Researcher: A loop phenylalanine, ringed by binder side chains, marks this site on a Uma2 family endonuclease from Methylococcaceae.

The target is: MRLTHFLSALVFGKAIVSVQNPLQLGDLSEPEPDFTLLKPNADFYCSRHPNANDVLLLIEVADSSLSFDQNQKLRLYATHNIPEYWLMNLNDPCVEIYRQPHGDCYGEKTALRVGDSITLSQLDQITINIADIL

The starting nanobody is: EVQLVESGGGLVQPGGSLRLSCAASGSISDILEMAWYRQAPGKGRELVAGINYLGRTIYADSVKGRFTISRDNAKNTLYLQMNSLRPEDTAVYYCAFIPIRPGSSRVIPYWGQGTLVTVSS

Predicted structure:
């Protein structure tokens, strides 16, 4: 709930915040990411589910760093060229930032903690302090 | 569930003014963003103005300086003051209340039925 309100206010007018809603990745995959920032769309994706080309940022929240399921999700998202993927680890509080998808992996990985900030790669006017989301 | 009723549309001469209202019934506690959209004949629906739960506003470039969005929290009513109207403002105007509902199959705003604004001499 806190992250939903934070993201909604932060990206107001620049992206649609989607929470646990279907994302169409190819013909066979339709995950429901915890949070997705989508390109603006006047019909709010009512006539079709968003696809990978609509995604500005994808966020998954997990109890731990890479579990088997989280590793599978990372490969799925990289394979479909999701441009920026965040894995929020609630137990070792950090945000793992993945960029530059290539094949089934990402070419860049950074782990950020309270005290760090980051500017979104697909919304370069938006900077987030990690303390505001952990 | 939220129901939205627009009013205030009509026929107006260029340069005139109209004030649109969108009255909401039902619980709006989940609503983070409210907006006015418009759709001219044969065109897609486009954003006109928006206001979020913190009171921050946005406007399409085509209406900046002429239109003002506002809300009355006590009445659960969204307003659009439209001044210096032009023929290109002719459209059906829709209000939208955008909820924060996780777990749906997609993002689904509440939409009004629309109110027609015609600007012609």

Numbering runs sequentially along each chain, not by an antibody scheme. How do they meet?

Modeller: That residue, target Phe12, lies against CDR1 and CDR2, while target Phe44 meets CDR3 and the framework. All structures here are computed, and the binding effects are predictions drawn from them, not measurements.

Researcher: The first trial makes Y53R and L54V in CDR2. Tyr53 rests on target His5 and Ala9 and hydrogen-bonds to the His5 backbone; Leu54 grazes Ala9. What happens?

Modeller: Predicted affinity falls sharply, and no reliable pose emerges. Arginine may fit this helix less well than a flat ring, though either replacement could be responsible.

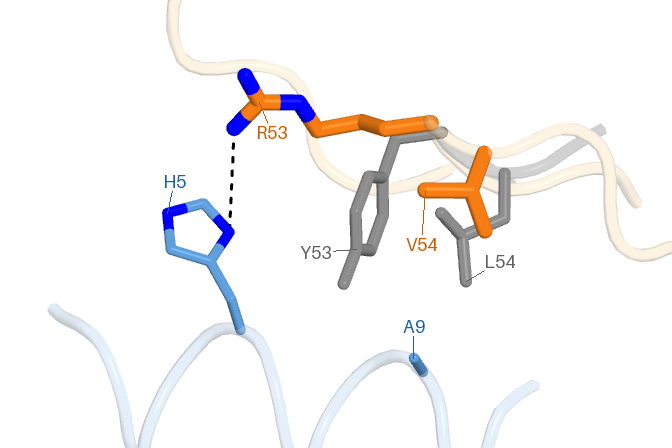
Y53R and L54V beside target His5 and Ala9, with old side chains gray, new ones orange and target residues blue. The close-ups each come from a single predicted structure, whose polar contacts are dashed; the description keeps to bonds found in a majority of the models.

Researcher: And I98V with S105A, in CDR3? Ile98 contacts target Phe44, and Ser105 brushes target Asn21 and Pro22.

Modeller: The pair is predicted to be severely damaging. The binder's placement becomes uncertain, possibly because the shorter valine covers Phe44 less well.

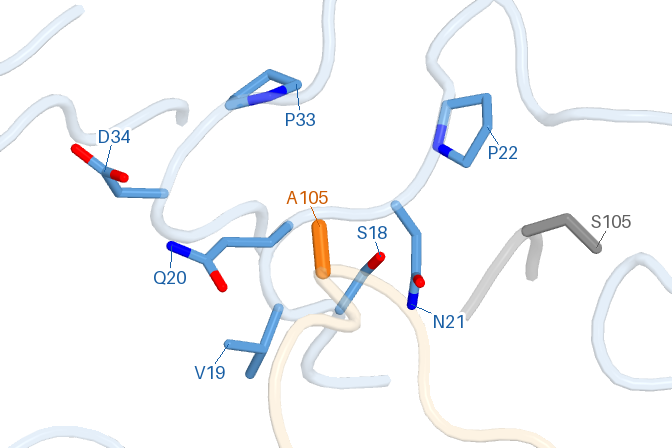
S105A, laid onto the parent's pose, near target Asn21 and Pro22.

Researcher: What about I100S and V107I, also in CDR3? Ile100 sits against target Thr4, and Val107 against target Phe44.

Modeller: Predicted affinity rises, making this the parent sequence. Ser100 only skims Thr4 and His5, and binder Arg106 loses its hydrogen bond to the target Cys46 backbone. However, Ile107 now meets target Val17 and Ser18, and that packing may outweigh the losses.

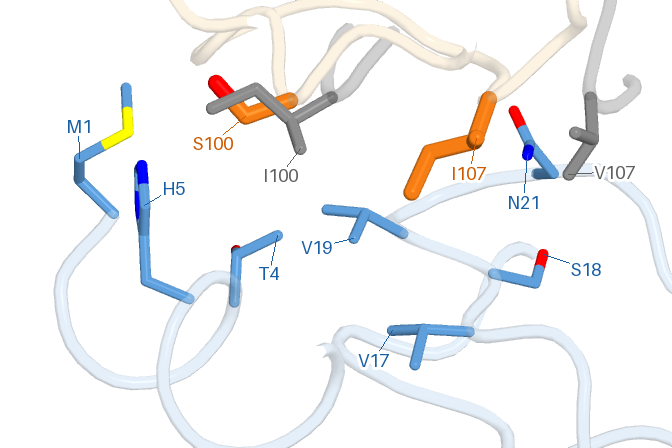
V107I and I100S with target Thr4, His5, Val17 and Ser18.

Researcher: Next are M34Q and S105P. Met34 in CDR1 has no consistent target contact; Ser105 lightly touches target Gln20 through Pro22.

Modeller: This is a better predicted binder, and both replacements stay. Gln34 makes no steady contact and Pro105 very little, but binder Arg106 regains its bond to Cys46 and packs there. Proline might be stiffening CDR3 usefully, though its effect is not isolated.

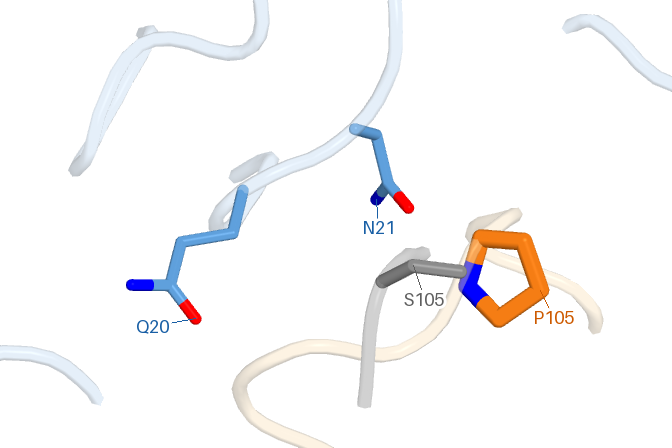
S105P beside target Gln20 and Asn21.

Researcher: How do Y53N and I107V fare? Tyr53 still holds target His5 and Ala9, while Ile107 leans on target Ser18.

Modeller: They are expected to reduce affinity greatly, leaving no dependable pose. Both side chains shrink, so lost packing is a plausible cause.

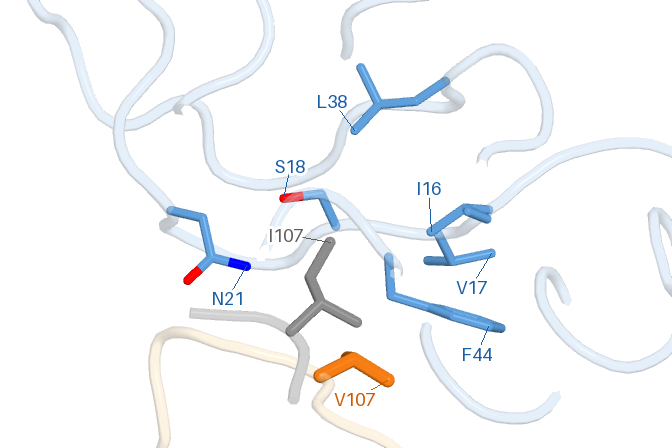
I107V near target Val17, Ser18 and Phe44.

Researcher: Suppose Y53D comes with L32M. Leu32, in CDR1, touches target His5 and Ser8, on the helix Tyr53 contacts.

Modeller: Predicted affinity decreases steeply, and the complex has no convincing arrangement. Aspartate offers little nonpolar surface, and flexible methionine may fit the helix less snugly.

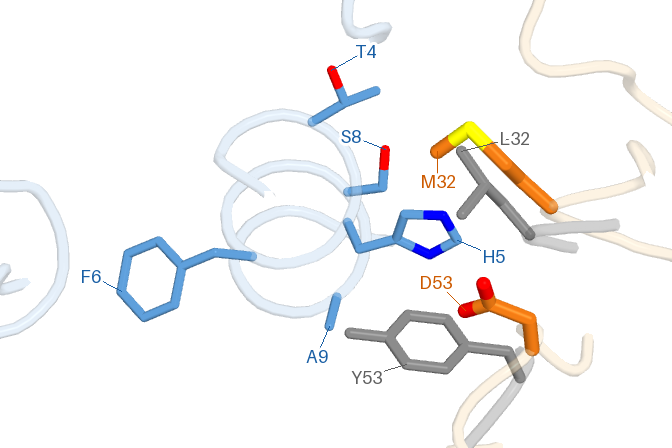
L32M and Y53D with target His5, Ser8 and Ala9.

Researcher: What of G50P and P99A? Gly50 in CDR2 hardly reaches target Phe12, and Pro99 in CDR3 has no stable contact.

Modeller: Together they are predicted to be advantageous, and they join the parent sequence. Pro50 presses on Phe12, plausibly adding hydrophobic burial, while Ala99 still lacks a steady partner. The pose also shifts, complicating the credit. Binder Leu32 reaches target Thr4, and binder Glu33 loses its hydrogen bond to target Ser8. Binder Arg106 trades hydrogen bonds with target Asn21 and Cys46 for one to the Gln20 backbone.

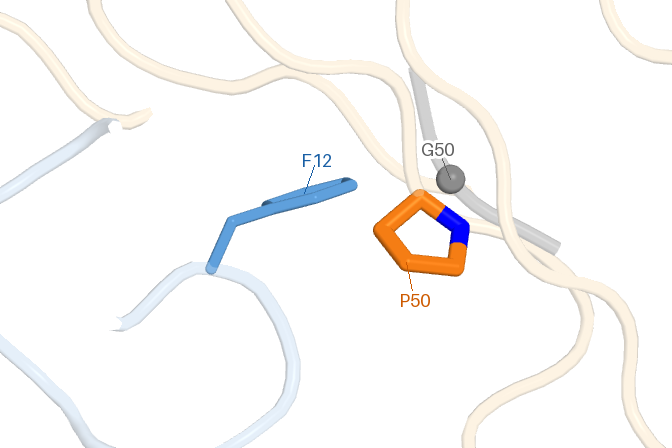
G50P beside target Phe12.

Researcher: Then I98W and P109I? Both old CDR3 residues contact target Phe44, and Pro109 also meets target Cys46.

Modeller: That makes a far poorer predicted binder. Both new residues still touch Phe44, and binder Ile107 even gains a backbone hydrogen bond with target Val19. Position 109 loses Cys46, but the contacts hardly explain so large a drop.

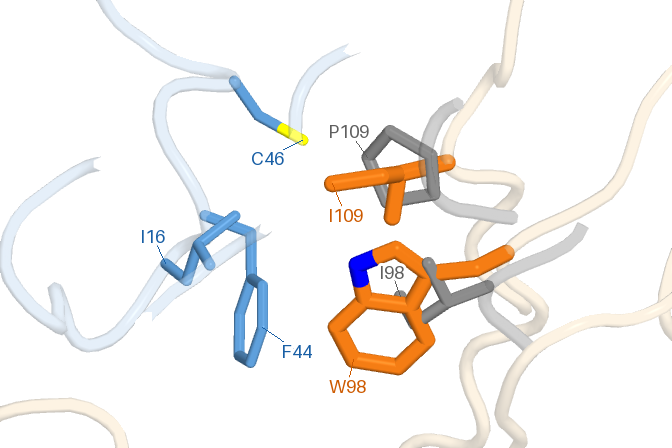
I98W and P109I with target Ile16, Phe44 and Cys46.

Researcher: Consider E33W and R106N. Glu33 in CDR1 lies against target Phe12. Arg106 bonds to target Gln20, touches Asn21 and forms a salt bridge with target Glu32.

Modeller: Predicted affinity falls a long way, with no trustworthy pose. Asparagine lacks the charge for that bridge, and tryptophan may crowd Phe12.

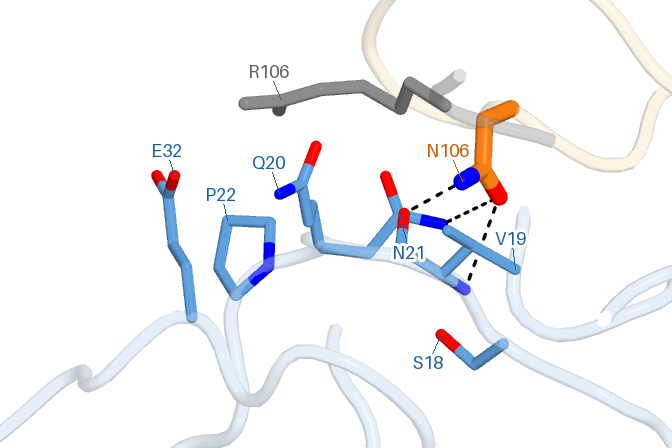
R106N near target Gln20, Asn21 and Glu32.

Researcher: What about D30A and T57L? Asp30 in CDR1 forms a salt bridge with target Arg2 and contacts His5; Thr57 in CDR2 grazes target Phe12.

Modeller: The pair is expected to reduce affinity. Ala30 only brushes target Met1 and His5, and Leu57 gains no real packing. The lost charge pairing is the likeliest cost.

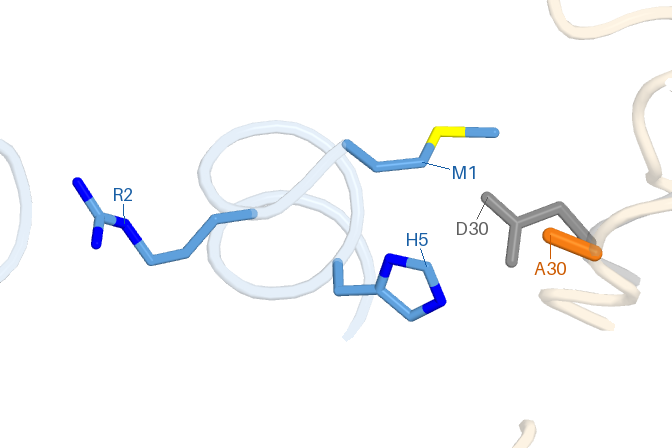
D30A with target Met1, Arg2 and His5.

Researcher: And D30Q with P109W, where Asp30 pairs with target Arg2 and Pro109 covers target Phe44 and Cys46?

Modeller: Predicted affinity decreases. Gln30 rests on target Met1 and His5 without the bridge, Trp109 meets target Ile16 and Phe44 without Cys46, and binder Leu32 leaves target Ser8. Both Asp30 trials suggest its charge matters, though neither isolates it.

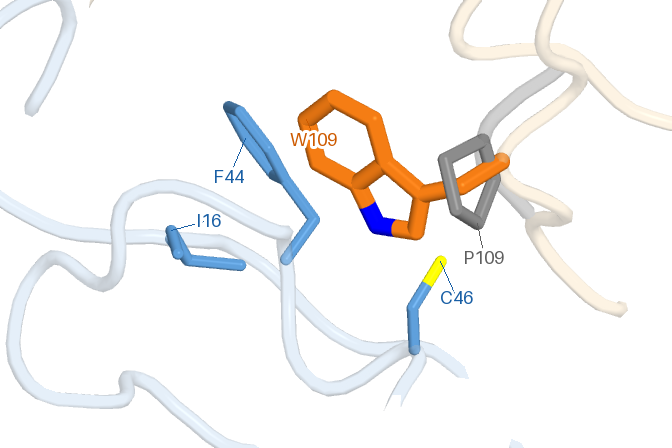
P109W beside target Ile16, Phe44 and Cys46.

Researcher: How about I51Q and I98P? Ile51 in CDR2 skims target Phe12, while Ile98 sits on target Phe44.

Modeller: They are predicted to be highly damaging. The binder adopts a different pose, with Pro98 against target Leu28 and Gln51 just reaching it. Proline may distort the base of CDR3, or glutamine may unsettle CDR2.

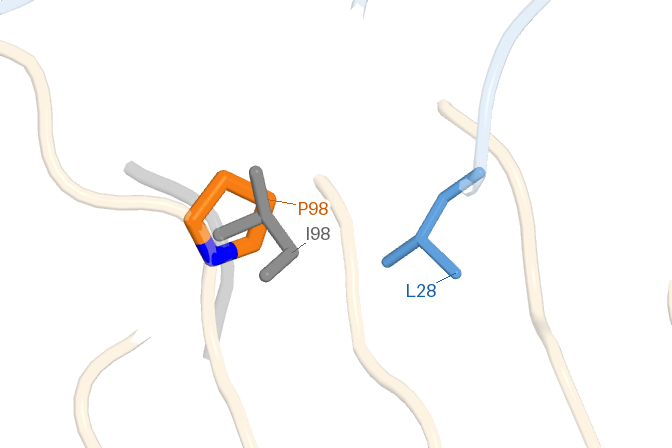
I98P near target Leu28, with the old binder laid onto the new pose.

Researcher: Now Y53F and I108V. Tyr53 has its helix packing and hydrogen bond, and Ile108 in CDR3 brushes target Asn21.

Modeller: These are predicted to be tolerated, with about the same affinity, so the parent sequence stands. Phe53 keeps His5 and Ala9 without the hydrogen bond, and Val108 still brushes Asn21. The ring therefore seems more important than the hydroxyl.

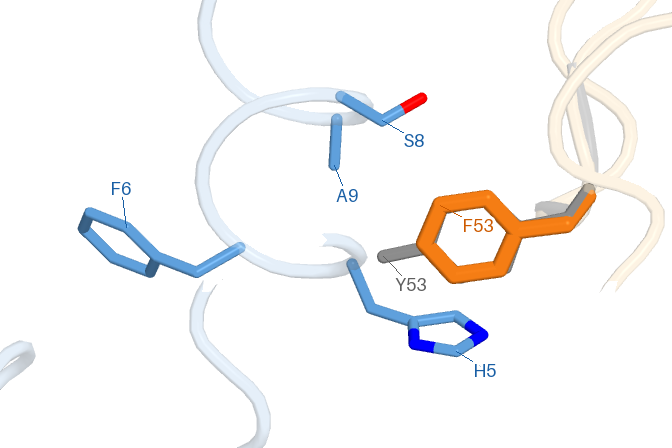
Y53F beside target His5 and Ala9.

Researcher: What does S100I do alone? Ser100 now has no lasting target contact.

Modeller: It is expected to enhance affinity, and it is kept. Ile100 takes over target Thr4 from binder Leu32. Binder Pro105, Arg106 and Ile107 gain packing on target Val19, Gln20 and Val17, respectively, so isoleucine probably helps seat the loop. This suggests V107I drove the earlier paired gain, although the background has changed.

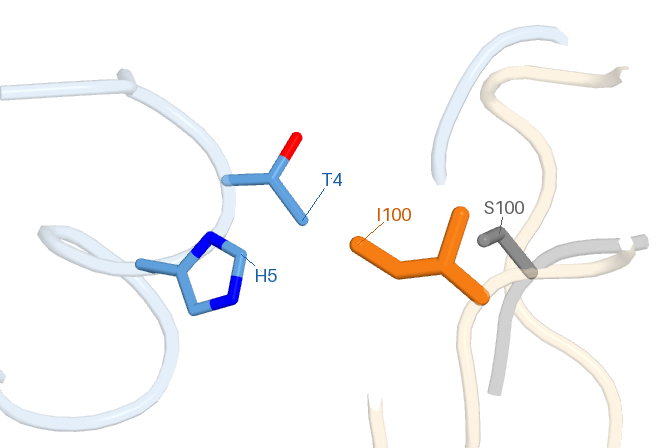
S100I with target Thr4 and His5.

Researcher: And P105I with I107R? Pro105 contacts target Val19 and Gln20; Ile107 nestles among target Thr4, Val17 and Val19.

Modeller: This is a much poorer predicted binder, with no settled pose. Arginine would bring charge into a largely nonpolar patch, and losing proline may loosen the loop.

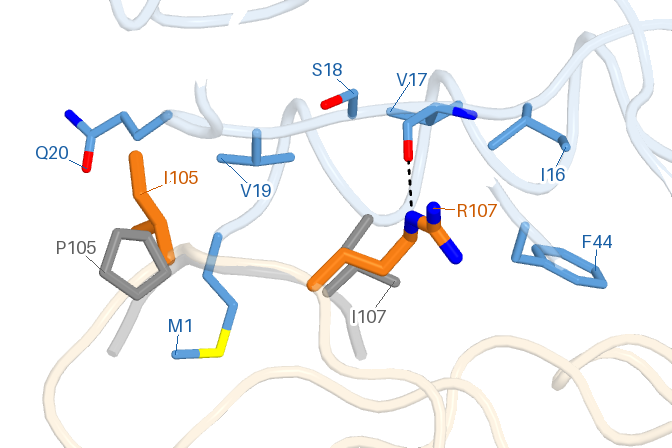
I107R and P105I near target Val17, Val19 and Gln20.

Researcher: Which design is best overall?

Modeller: The one carrying M34Q, G50P, P99A, S105P and V107I, with Ile100 restored. It is a far better predicted binder than the start, with a confidently modelled interface.

Its sequence is: EVQLVESGGGLVQPGGSLRLSCAASGSISDILEQAWYRQAPGKGRELVAPINYLGRTIYADSVKGRFTISRDNAKNTLYLQMNSLRPEDTAVYYCAFIAIRPGSPRIIPYWGQGTLVTVSS

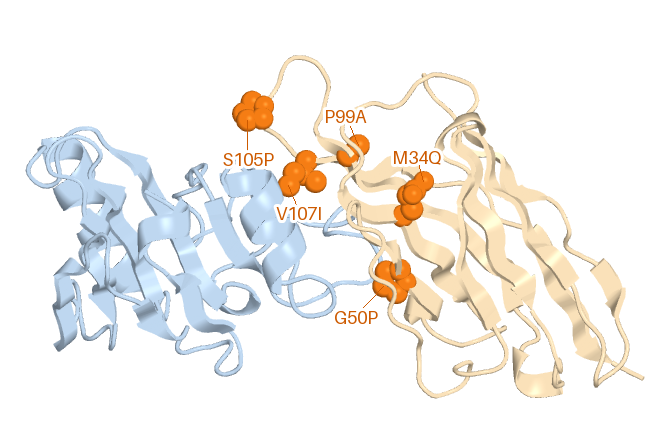
The final complex, with the target pale blue, the binder pale orange and side chains that differ from the start as orange spheres.

Researcher: What does this target want from a binder?

Modeller: The predictions favor close packing around both target phenylalanines: binder Pro50, Ile58 and their neighbors on Phe12, and binder Tyr37, Ile98, Pro109 and Trp111 on Phe44. The target helix suits an aromatic ring at binder position 53, with aliphatic Leu32 and Ile100. Target Val17 and Val19 suit nonpolar partners, here Ile107 and Pro105. Binder Asp30 and Arg106 supply charges opposite to target Arg2 and Glu32.

The predictions disfavor nonaromatic polar residues at binder position 53, charge at 107, reshaping Ile98, enlarging Pro109 and removing either salt bridge. Each of these cautions is inferred from paired replacements.